# Variants of a minibinder against the ATP synthase gamma subunit

Target, F0F1 ATP synthase subunit gamma: MQMLETIQRKIESARDLYSVVKTMKALAAANIHYHARAVEAITEYHQSIEMGFQALLKEKPEIIKKPILKNERRMGVIVFGSQRGMAGKFNVMVANAFMEWETDKTFDYAKLKIAVTGERVEEQLKEIGYQPAVRIDFPESRYDLNSAIQELLVLVELWRFQEKIDDIYLFYNKMKRGVIFEPFQFHLFPLDQEWLKELALRKWPSRSLPLYTLPWEQLFFSFVHQFFYISLYRAFIESMASENASRLTAMQKAEENIEERLDNLSAQFNRQRQNAITEELLDIVAGFEALGKPAC

Starting binder, 86 residues: DDFDWSNPDSGDPEERLLFWRDLYRDLLLSILDFIFNTEAEIRSGNASEETYRRLRYYNRRFRERYEKFKPYLSRSDARYFARFLR

The two are predicted to dock like this:
């Protein structure tokens, strides 16, 4: 009786855990689909930004300048991770990719500033020996994403103009195929000179360039700002899609392990119940034999 | 984290209690995220009958999970989540 009660308690505990894991699995799956569609939706916007740059660069191609040569460069890095746990190796993977980049002996810098979004990746960076200088609030919903991006845009401006940061890199996990993702490094600032040259030489889709009424410089800086915005937006969305893909895989594994445990506990319960019934029958038989004998 | 899903009763009792607290907190926050996103769809004018069915489902799941796991939450978390019961 006490053993059956102990086994039944374990079964109920495992069922509660199973229910939580199944719920987290389903929510992760739903989030993957949303974020994947968000990545697709920004493709046309990115193309519009490229066309804007193309038009402006064809008028003033001399703005494309060689990088400033500097013996020791100041670096800013933004690492994207998760706010919540149960995401498998998601945060470890991007943190390790950053560490491998930072410790590469062919790469040298005068100063490194680290910004992070997501408490779990901040913890991982601290565990491997880094101290992020800035943590940007992680968006609580997709409608908070714009606010988080605005905070990052302010940080990028601070780094460029007050901290004299020469290069800004983004580190985030990027969806590859299915639920597979990998760490990705994106050089946000300065703008890629080869990319700008390609845009300047790319054939315009009509016979004439668009007319514009704002000053060239004002338009150019506006497109740079929009480029930073869409790049940061993409980093968040790709990171969130990858986070949920990793969580889905982790929860599938947890689900399988709990199912196996429930099967084993159920079998154990049934064996103990059958043993208890057999022992009761033997006691009943022994009791009838004792009652059938004359009392002395 | 390296939690042993196949043997959840193993390990240090204090670490297990913290794991359960964090797990239930994360679950409730995840459901809230879906509630907030669905409410935002309604506010933006993009709502359909399916949107309202989803919101009712998420609110029901949130209430059920909150009531079941409330004893494992910190006092501040329990108070915070109670604000969103529908």
């Amino acid at each position: 009786m006490q053993m059956l009660e102990t086994i039944q308690r374990k079964i109920e505990s495992a069922r509660d855990l199973y229910s939580v894991v199944k719920t987290m699995k389903a929510l992760a799956a739903a989030n993957i689909h949303y974020h994947a569609r968000a990545v697709e939706a920004i493709t046309e916007y990115h193309q519009s930004i490229e066309m804007g740059f193309q038009a402006l660069l064809k008028e003033k191609p001399e703005i494309i300048k060689k990088p400033i040569l500097k013996n020791e460069r100041r670096m800013g890095v933004i690492v994207f991770g998760s706010q919540r746990g149960m995401a498998g190796k998601f945060n470890v993977m991007v943190a390790n990719a950053f560490m491998e980049w930072e410790t590469d002996k062919t790469f040298d810098y005068a100063k490194l500033k680290i910004a992070v979004t997501g408490e779990r990746v901040e913890e991982q960076l601290k565990e491997i020996g880094y101290q992020p200088a800035v943590r940007i609030d992680f968006p609580e919903s997709r409608y908070d994403l714009n606010s988080a991006i605005q905070e990052l845009l302010v940080l990028v401006e601070l780094w460029r103009f007050q901290e004299k940061i020469d290069d800004i890199y983004l580190f985030y996990n990027k969806m590859k195929r299915g639920v597979i993702f990998e760490p990705f490094q994106f050089h946000l600032f300065p703008l890629d000179q080869e990319w700008l040259k390609e845009l300047a030489l790319r054939k315009w889709p009509s016979r004439s360039l668009p007319l514009y009424t704002l000053p060239w410089e004002q338009l150019f800086f506006s497109f740079v700002h929009q480029f930073f915005y869409i790049s940061l937006y993409r980093a968040f969305i790709e990171s969130m899609a990858s986070e949920n893909a990793s969580r889905l895989t982790a929860m599938q594994k947890a689900e399988e392990n709990i199912e196996e445990r429930l099967d084993n506990l159920s079998a154990q319960f049934n064996r103990q119940r059958q043993n208890a019934i057999t022992e009761e029958l033997l006691d009943i038989v022994a009791g009838f034999e004792a009652l059938g004998k004359p009392a002395c | 984290d390296d939690f042993d899903w196949s043997n959840p009763d193993s390990g240090d009792p204090e670490e297990r209690l913290l794991f359960w607290r964090d797990l239930y907190r994360d679950l409730l926050l995840s459901i809230l995220d879906f509630i907030f996103n669905t409410e935002a769809e309604i506010r933006s004018g993009n709502a359909s009958e399916e949107t309202y069915r989803r919101l009712r489902y998420y609110n029901r799941r949130f209430r059920e999970r909150y009531e079941k796991f409330k004893p494992y939450l910190s006092r501040s978390d329990a108070r915070y989540f109670a604000r969103f019961l529908r």

The site combined a largely nonpolar helical face of the target (L17, V20, T23, L27) with neighboring loops bearing R84 to M86 and E140 to S141. The binder laid its first helix across this surface, flanked by its N-terminal loop and second helix. All structures and binding effects here were computed rather than measured, so they are best read as reasonable guesses. Each variant was made from, and compared with, the best design up to that point, called the parent.

## Helix 1 beside target R84 and N31

Introducing D33E into the binder greatly raised its predicted affinity. In helix 1, the aspartate had only grazed target E140 and S141, whereas the glutamate formed a salt bridge with target R84. The extra methylene probably let the same charge reach a positive partner. Binder R65 also gained a hydrogen bond to target T23, and this variant became the parent.

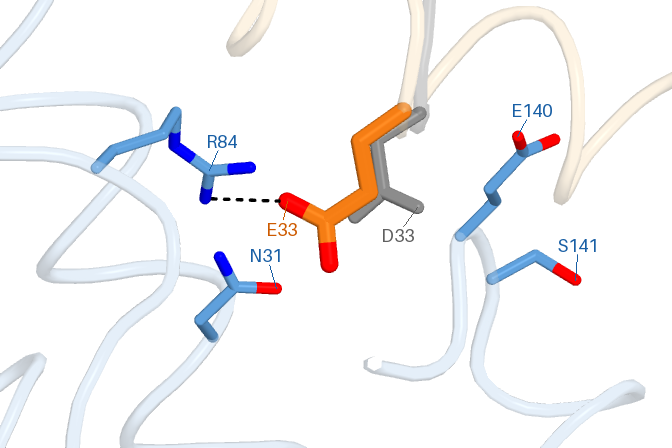
D33E near target N31, R84, E140 and S141, with the old side chain gray, the new one orange and target residues blue. The close-ups each come from a single predicted structure, whose polar contacts are dashed; the text counts only contacts that most of the models share.

For E33D, F34M and F36V together, predicted binding was much lower. The salt bridge to target R84 disappeared, M34 only brushed the target patch of L27, A30 and N31 where F34 had rested, and position 36 shifted from target E140 to S141. Reversing D33E could explain the drop by itself, so the cost of the other substitutions remained unknown.

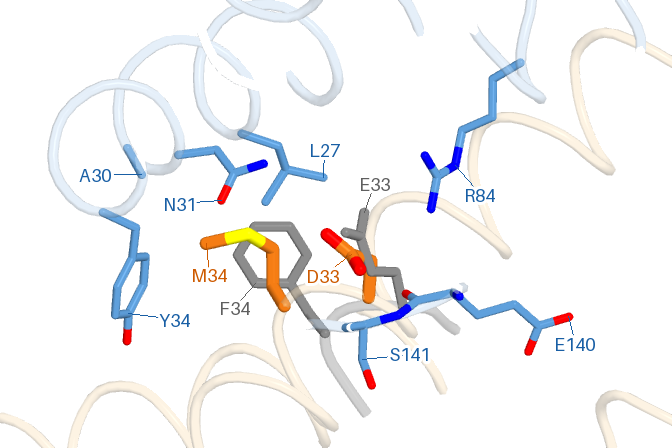
F34M and E33D among target L27, A30, N31, Y34, R84 and E140.

When S6Y, F34W and E41F were introduced, the computed verdict was severe impairment. Position 6, in the binder's loop, remained marginal. W34 kept target L27 and N31 but lost A30, while F41 settled against target Y34 in place of the glutamate's faint contacts with R142 and Y143. Binder W5 and P8 also lost contacts, suggesting that the added bulk shifted the binder's seating.

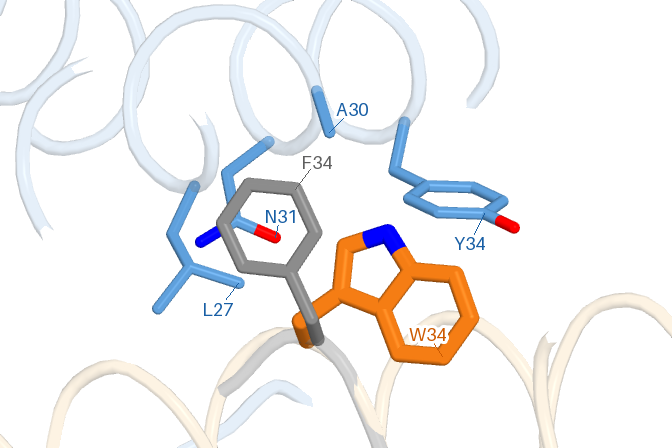
F34W beside target L27, A30, N31 and Y34, with the old binder laid onto the new pose.

Our calculations indicated that S6E, E33Y and K68Y strongly disfavored complex formation. E6 gained contacts with target N257 and R261 but approached the like charge of E260. Y33 lay against target N31, E140 and S141 without bridging to R84, and Y68, in helix 2, replaced a salt bridge to target D16 with a hydrogen bond and packing. The new contacts apparently could not make up for poorer charge pairing.

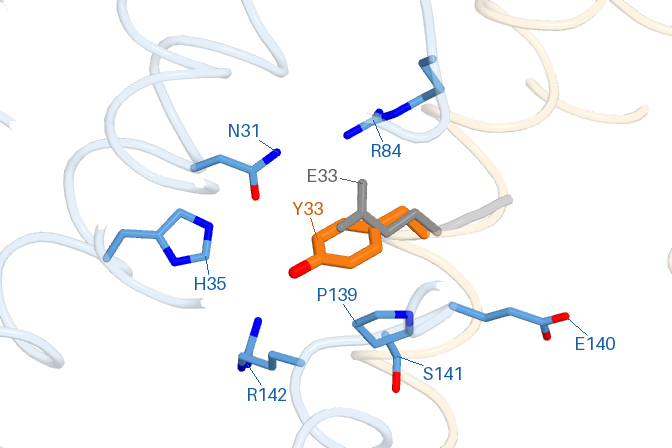
E33Y among target N31, H35, R84, E140 and S141.

## Around target L17, V20 and the R84 loop

Introducing F62H and F69G into helix 2 raised the binder's predicted affinity. Position 62 had no lasting target contact before or after, and G69 gave up the phenylalanine's packing against target V20, so the local contacts did not explain the gain. Elsewhere, binder F19 and L23 picked up target L17 and binder W20 picked up D16, while contacts with target M86 and R261 thinned. Helix 1 may have settled differently. Both substitutions were carried forward.

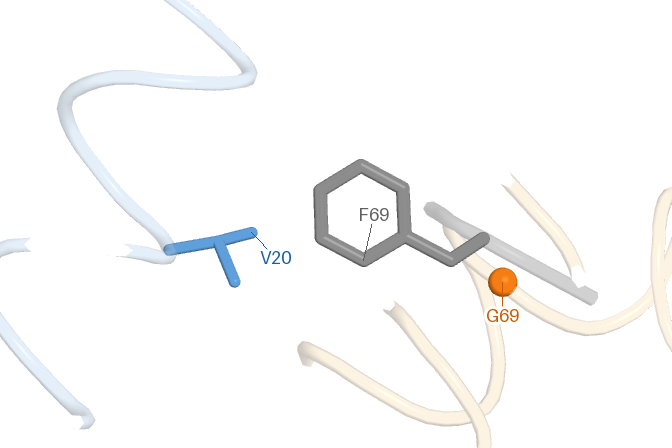
F69G beside target V20.

For binder substitutions L27F and F36Y, modelled binding was lower. F27 covered the same target residues as the leucine (V20, T23 and M24), and position 36 moved from target E140 to S141. Binder R65 lost its hydrogen bond to target T23, perhaps through crowding by the larger F27, although neither substitution was tested alone.

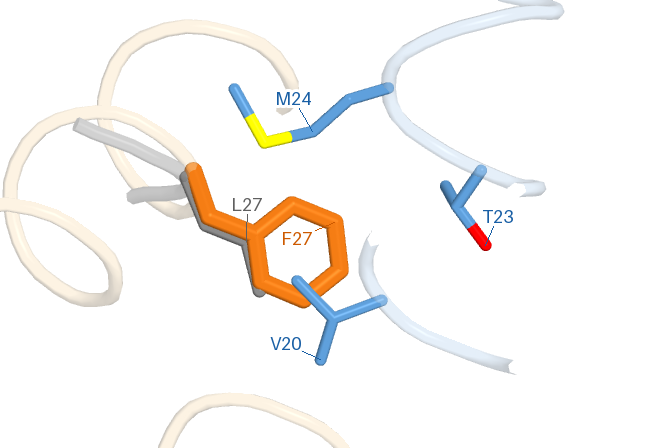
Binder L27F against target V20, T23 and M24.

With P8V and Y24H, the predicted verdict was essentially no change. Valine, like proline, only skimmed target S13 and L17 from the binder's loop. In helix 1, H24 lost the tyrosine's contact with target V20, which suggested that this contact was dispensable here.

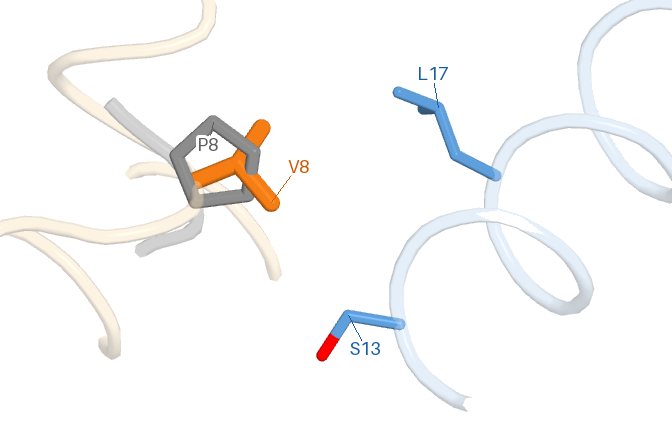
P8V near target S13 and L17.

Our calculations indicated that D22E was roughly neutral toward complex formation. The aspartate in helix 1 had lacked a steady partner, whereas the glutamate reached target R120, and binder D2 gained contacts with target M86 and A87. An exposed salt bridge often barely repays the cost of shedding water, which may have applied to this one.

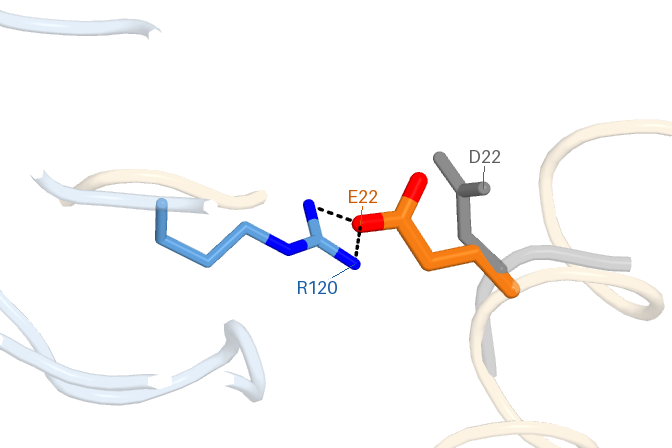
D22E with target R120.

Introducing L23H, L29F and Y80R sharply lowered predicted affinity. Binder L23 had nestled among target L17, V20 and M86, but histidine retained only M86. F29 left target R84 for E140, and position 80 in helix 3 stayed at the fringe of E140. Farther along helix 1, F34, F36 and N37 lost contacts. A polar ring in a nonpolar patch was a plausible cause, though not an isolated one.

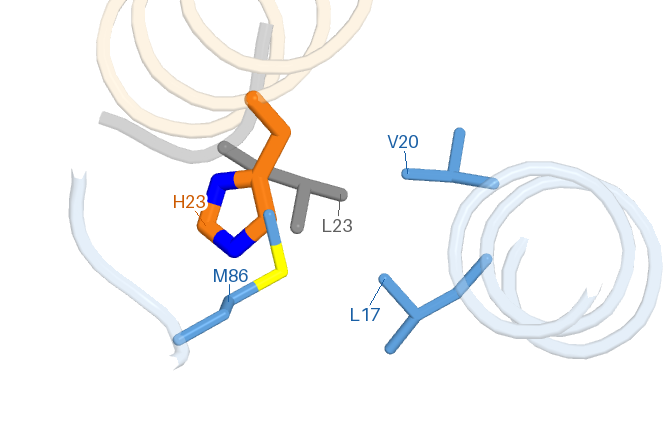
L23H among target L17, V20 and M86.

For L29F alone, predicted binding was steady. Phenylalanine leaned on target R84 just as leucine had. The preceding loss therefore probably arose from L23H, Y80R or the combination.

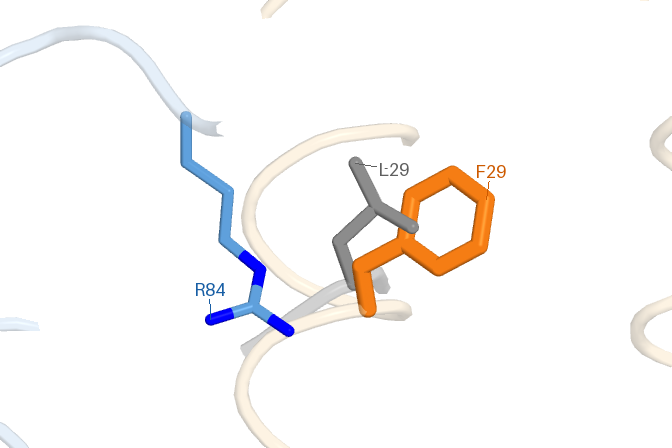
L29F beside target R84.

## The N-terminal loop and the length of helix 1

When D1W, W5Y and D26L were introduced, the computed verdict was impairment. In the binder's loop, W1 gave up a salt bridge to target K253. Y5 touched target A254 and hydrogen-bonded to N257 but lost the tryptophan's packing against L17, I258 and R261. L26 lay against target M24, R84, M86 and R247, yet forfeited the aspartate's hydrogen bond to the G85 backbone and salt bridge to R120. Binder S30 also lost its hydrogen bond to target R84. These polar losses may have outweighed the new packing.

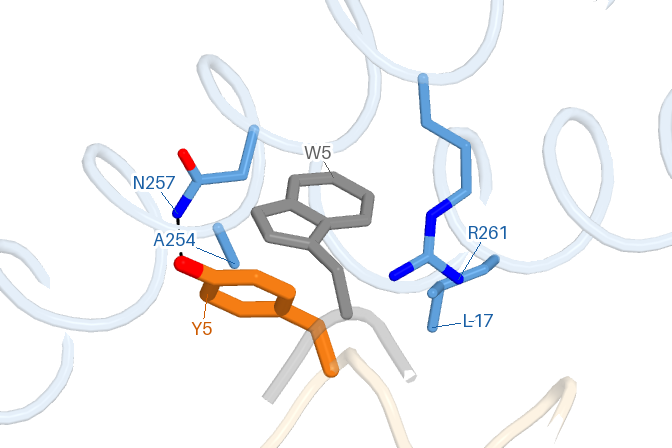
W5Y near target L17, A254, N257 and R261, with the old binder laid onto the new pose.

Our calculations indicated that E33H with F36S strongly disfavored the complex. In the parent, E33 both bridged to target R84 and hydrogen-bonded to N31. Histidine exchanged these for a hydrogen bond to the backbone of target E140, while the small S36 touched S141 instead of E140. Either substitution could have contributed.

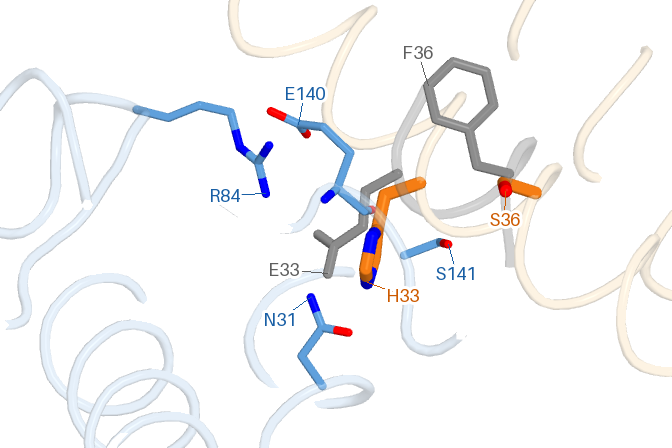
E33H and F36S among target N31, R84, E140 and S141.

Introducing E33I alone greatly lowered predicted affinity. Isoleucine rested against target R84 and E140 but could supply neither the salt bridge to R84 nor the hydrogen bond to N31. Taken with the aspartate, tyrosine and histidine variants, this implied that position 33 needed both negative charge and sufficient reach.

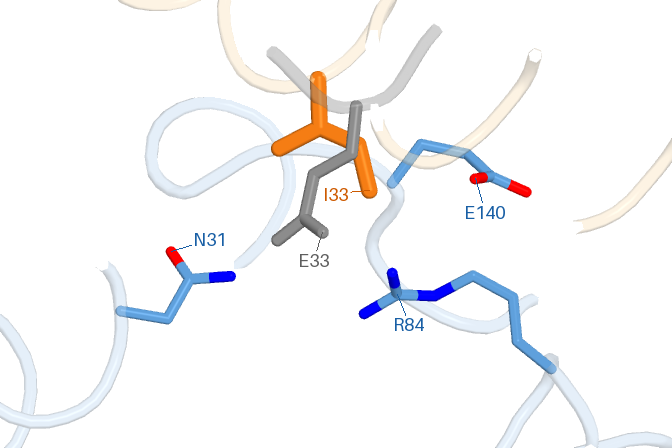
E33I beside target N31, R84 and E140.

For D1R, W5Q and S30Q, expected binding was about level. R1 lost the salt bridge to target K253, and Q5 kept none of the tryptophan's packing. Q30 traded serine's hydrogen bond to target R84 for one to the M24 backbone, and lay against target L27 and R84. Either the loop contacts mattered little, or Q30 offset their loss.

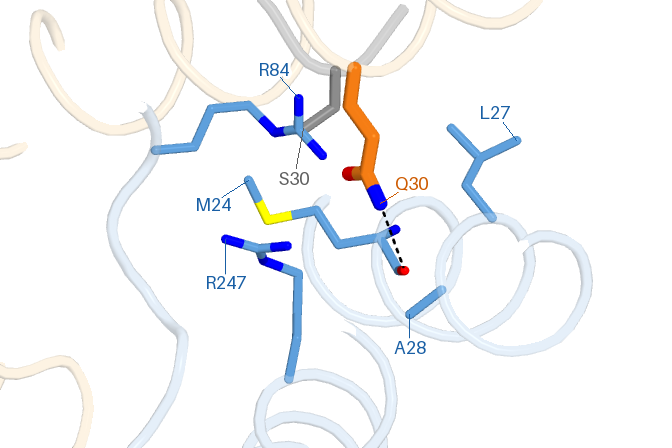
S30Q among target M24, L27, A28, R84 and R247.

With W20R and F34L, the predicted verdict was severe impairment. Binder W20 had covered target D16 and L17; arginine kept L17, formed a salt bridge with D16 and hydrogen-bonded to S13. L34 retained the phenylalanine's partners and added target Y34. These local contacts did not explain the decline. However, binder W5, F19 and L23 all lost target L17, so disrupted nonpolar packing there may have been responsible.

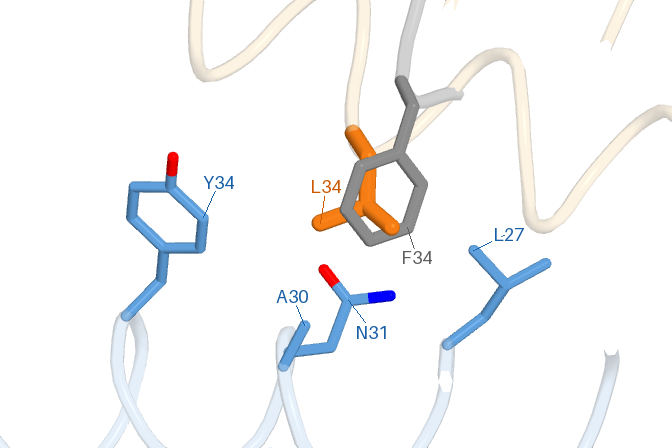
F34L against target L27, A30, N31 and Y34.

Our calculations indicated that D22E, D26E and F34A together favored complex formation. E22 only brushed target M86. E26 kept the hydrogen bond to the target G85 backbone, moved its salt bridge from R120 to R84, and packed against G85 and M86. A34 surrendered most of the phenylalanine's packing, but binder S30 and I31 now reached target L27, and E33 packed against N31. The smaller side chain may have let helix 1 sit closer while the longer acid engaged R84. D22E had been neutral alone, which pointed toward D26E or F34A without separating them. All three were kept.

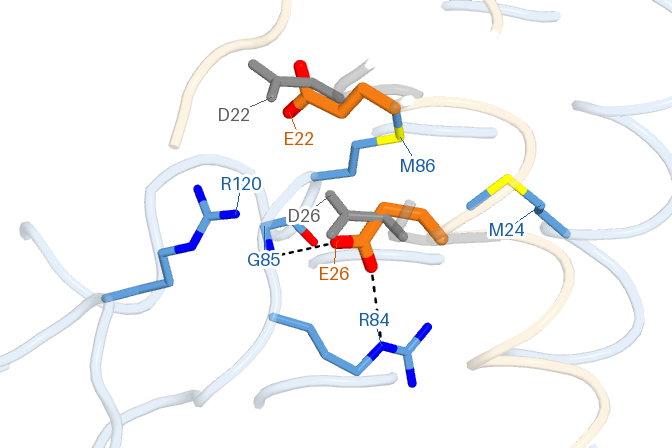
D26E and D22E near target M24, R84, G85, M86 and R120.

## The whole interface

That variant was the best overall. It carried D22E, D26E, D33E, F34A, F62H and F69G, had a confidently modelled interface, and was predicted to bind far better than the starting binder.

Final binder: DDFDWSNPDSGDPEERLLFWRELYRELLLSILEAIFNTEAEIRSGNASEETYRRLRYYNRRHRERYEKGKPYLSRSDARYFARFLR

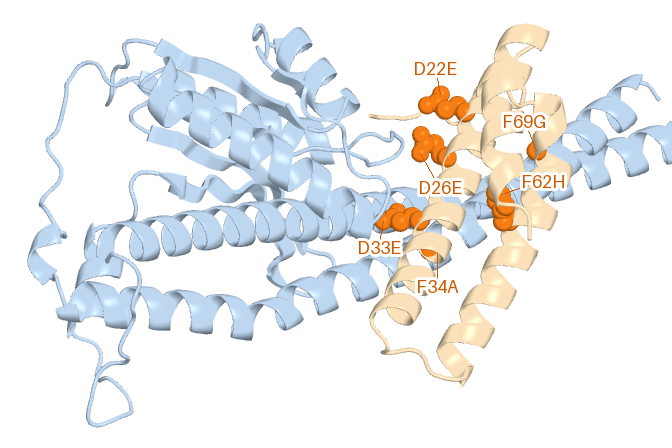
The final complex, with the target pale blue, the binder pale orange and side chains that differ from the start as orange spheres.

The predictions favored a binder helix that presented acids to target R84. The clearest preference was for glutamate at binder position 33, which in the final model also hydrogen-bonded to target N31, H35 and N244. Glutamate at 26 appeared to suit the same loop, though its effect was never isolated.

Along target L17 to M24, the favored designs kept nonpolar packing from binder F19, W20, L23 and L27, bordered by polar contacts from R65 and K68. Position 29 accepted leucine or phenylalanine, and small residues at 34 and 69 did well in combination with other substitutions.

Above all, the predictions argued against a shorter or uncharged side chain at binder position 33. More tentatively, because the evidence came from combined substitutions, they disfavored polar replacements at 20 and 23, a nonpolar residue at 26, added bulk at 27 and 34, and replacing F36.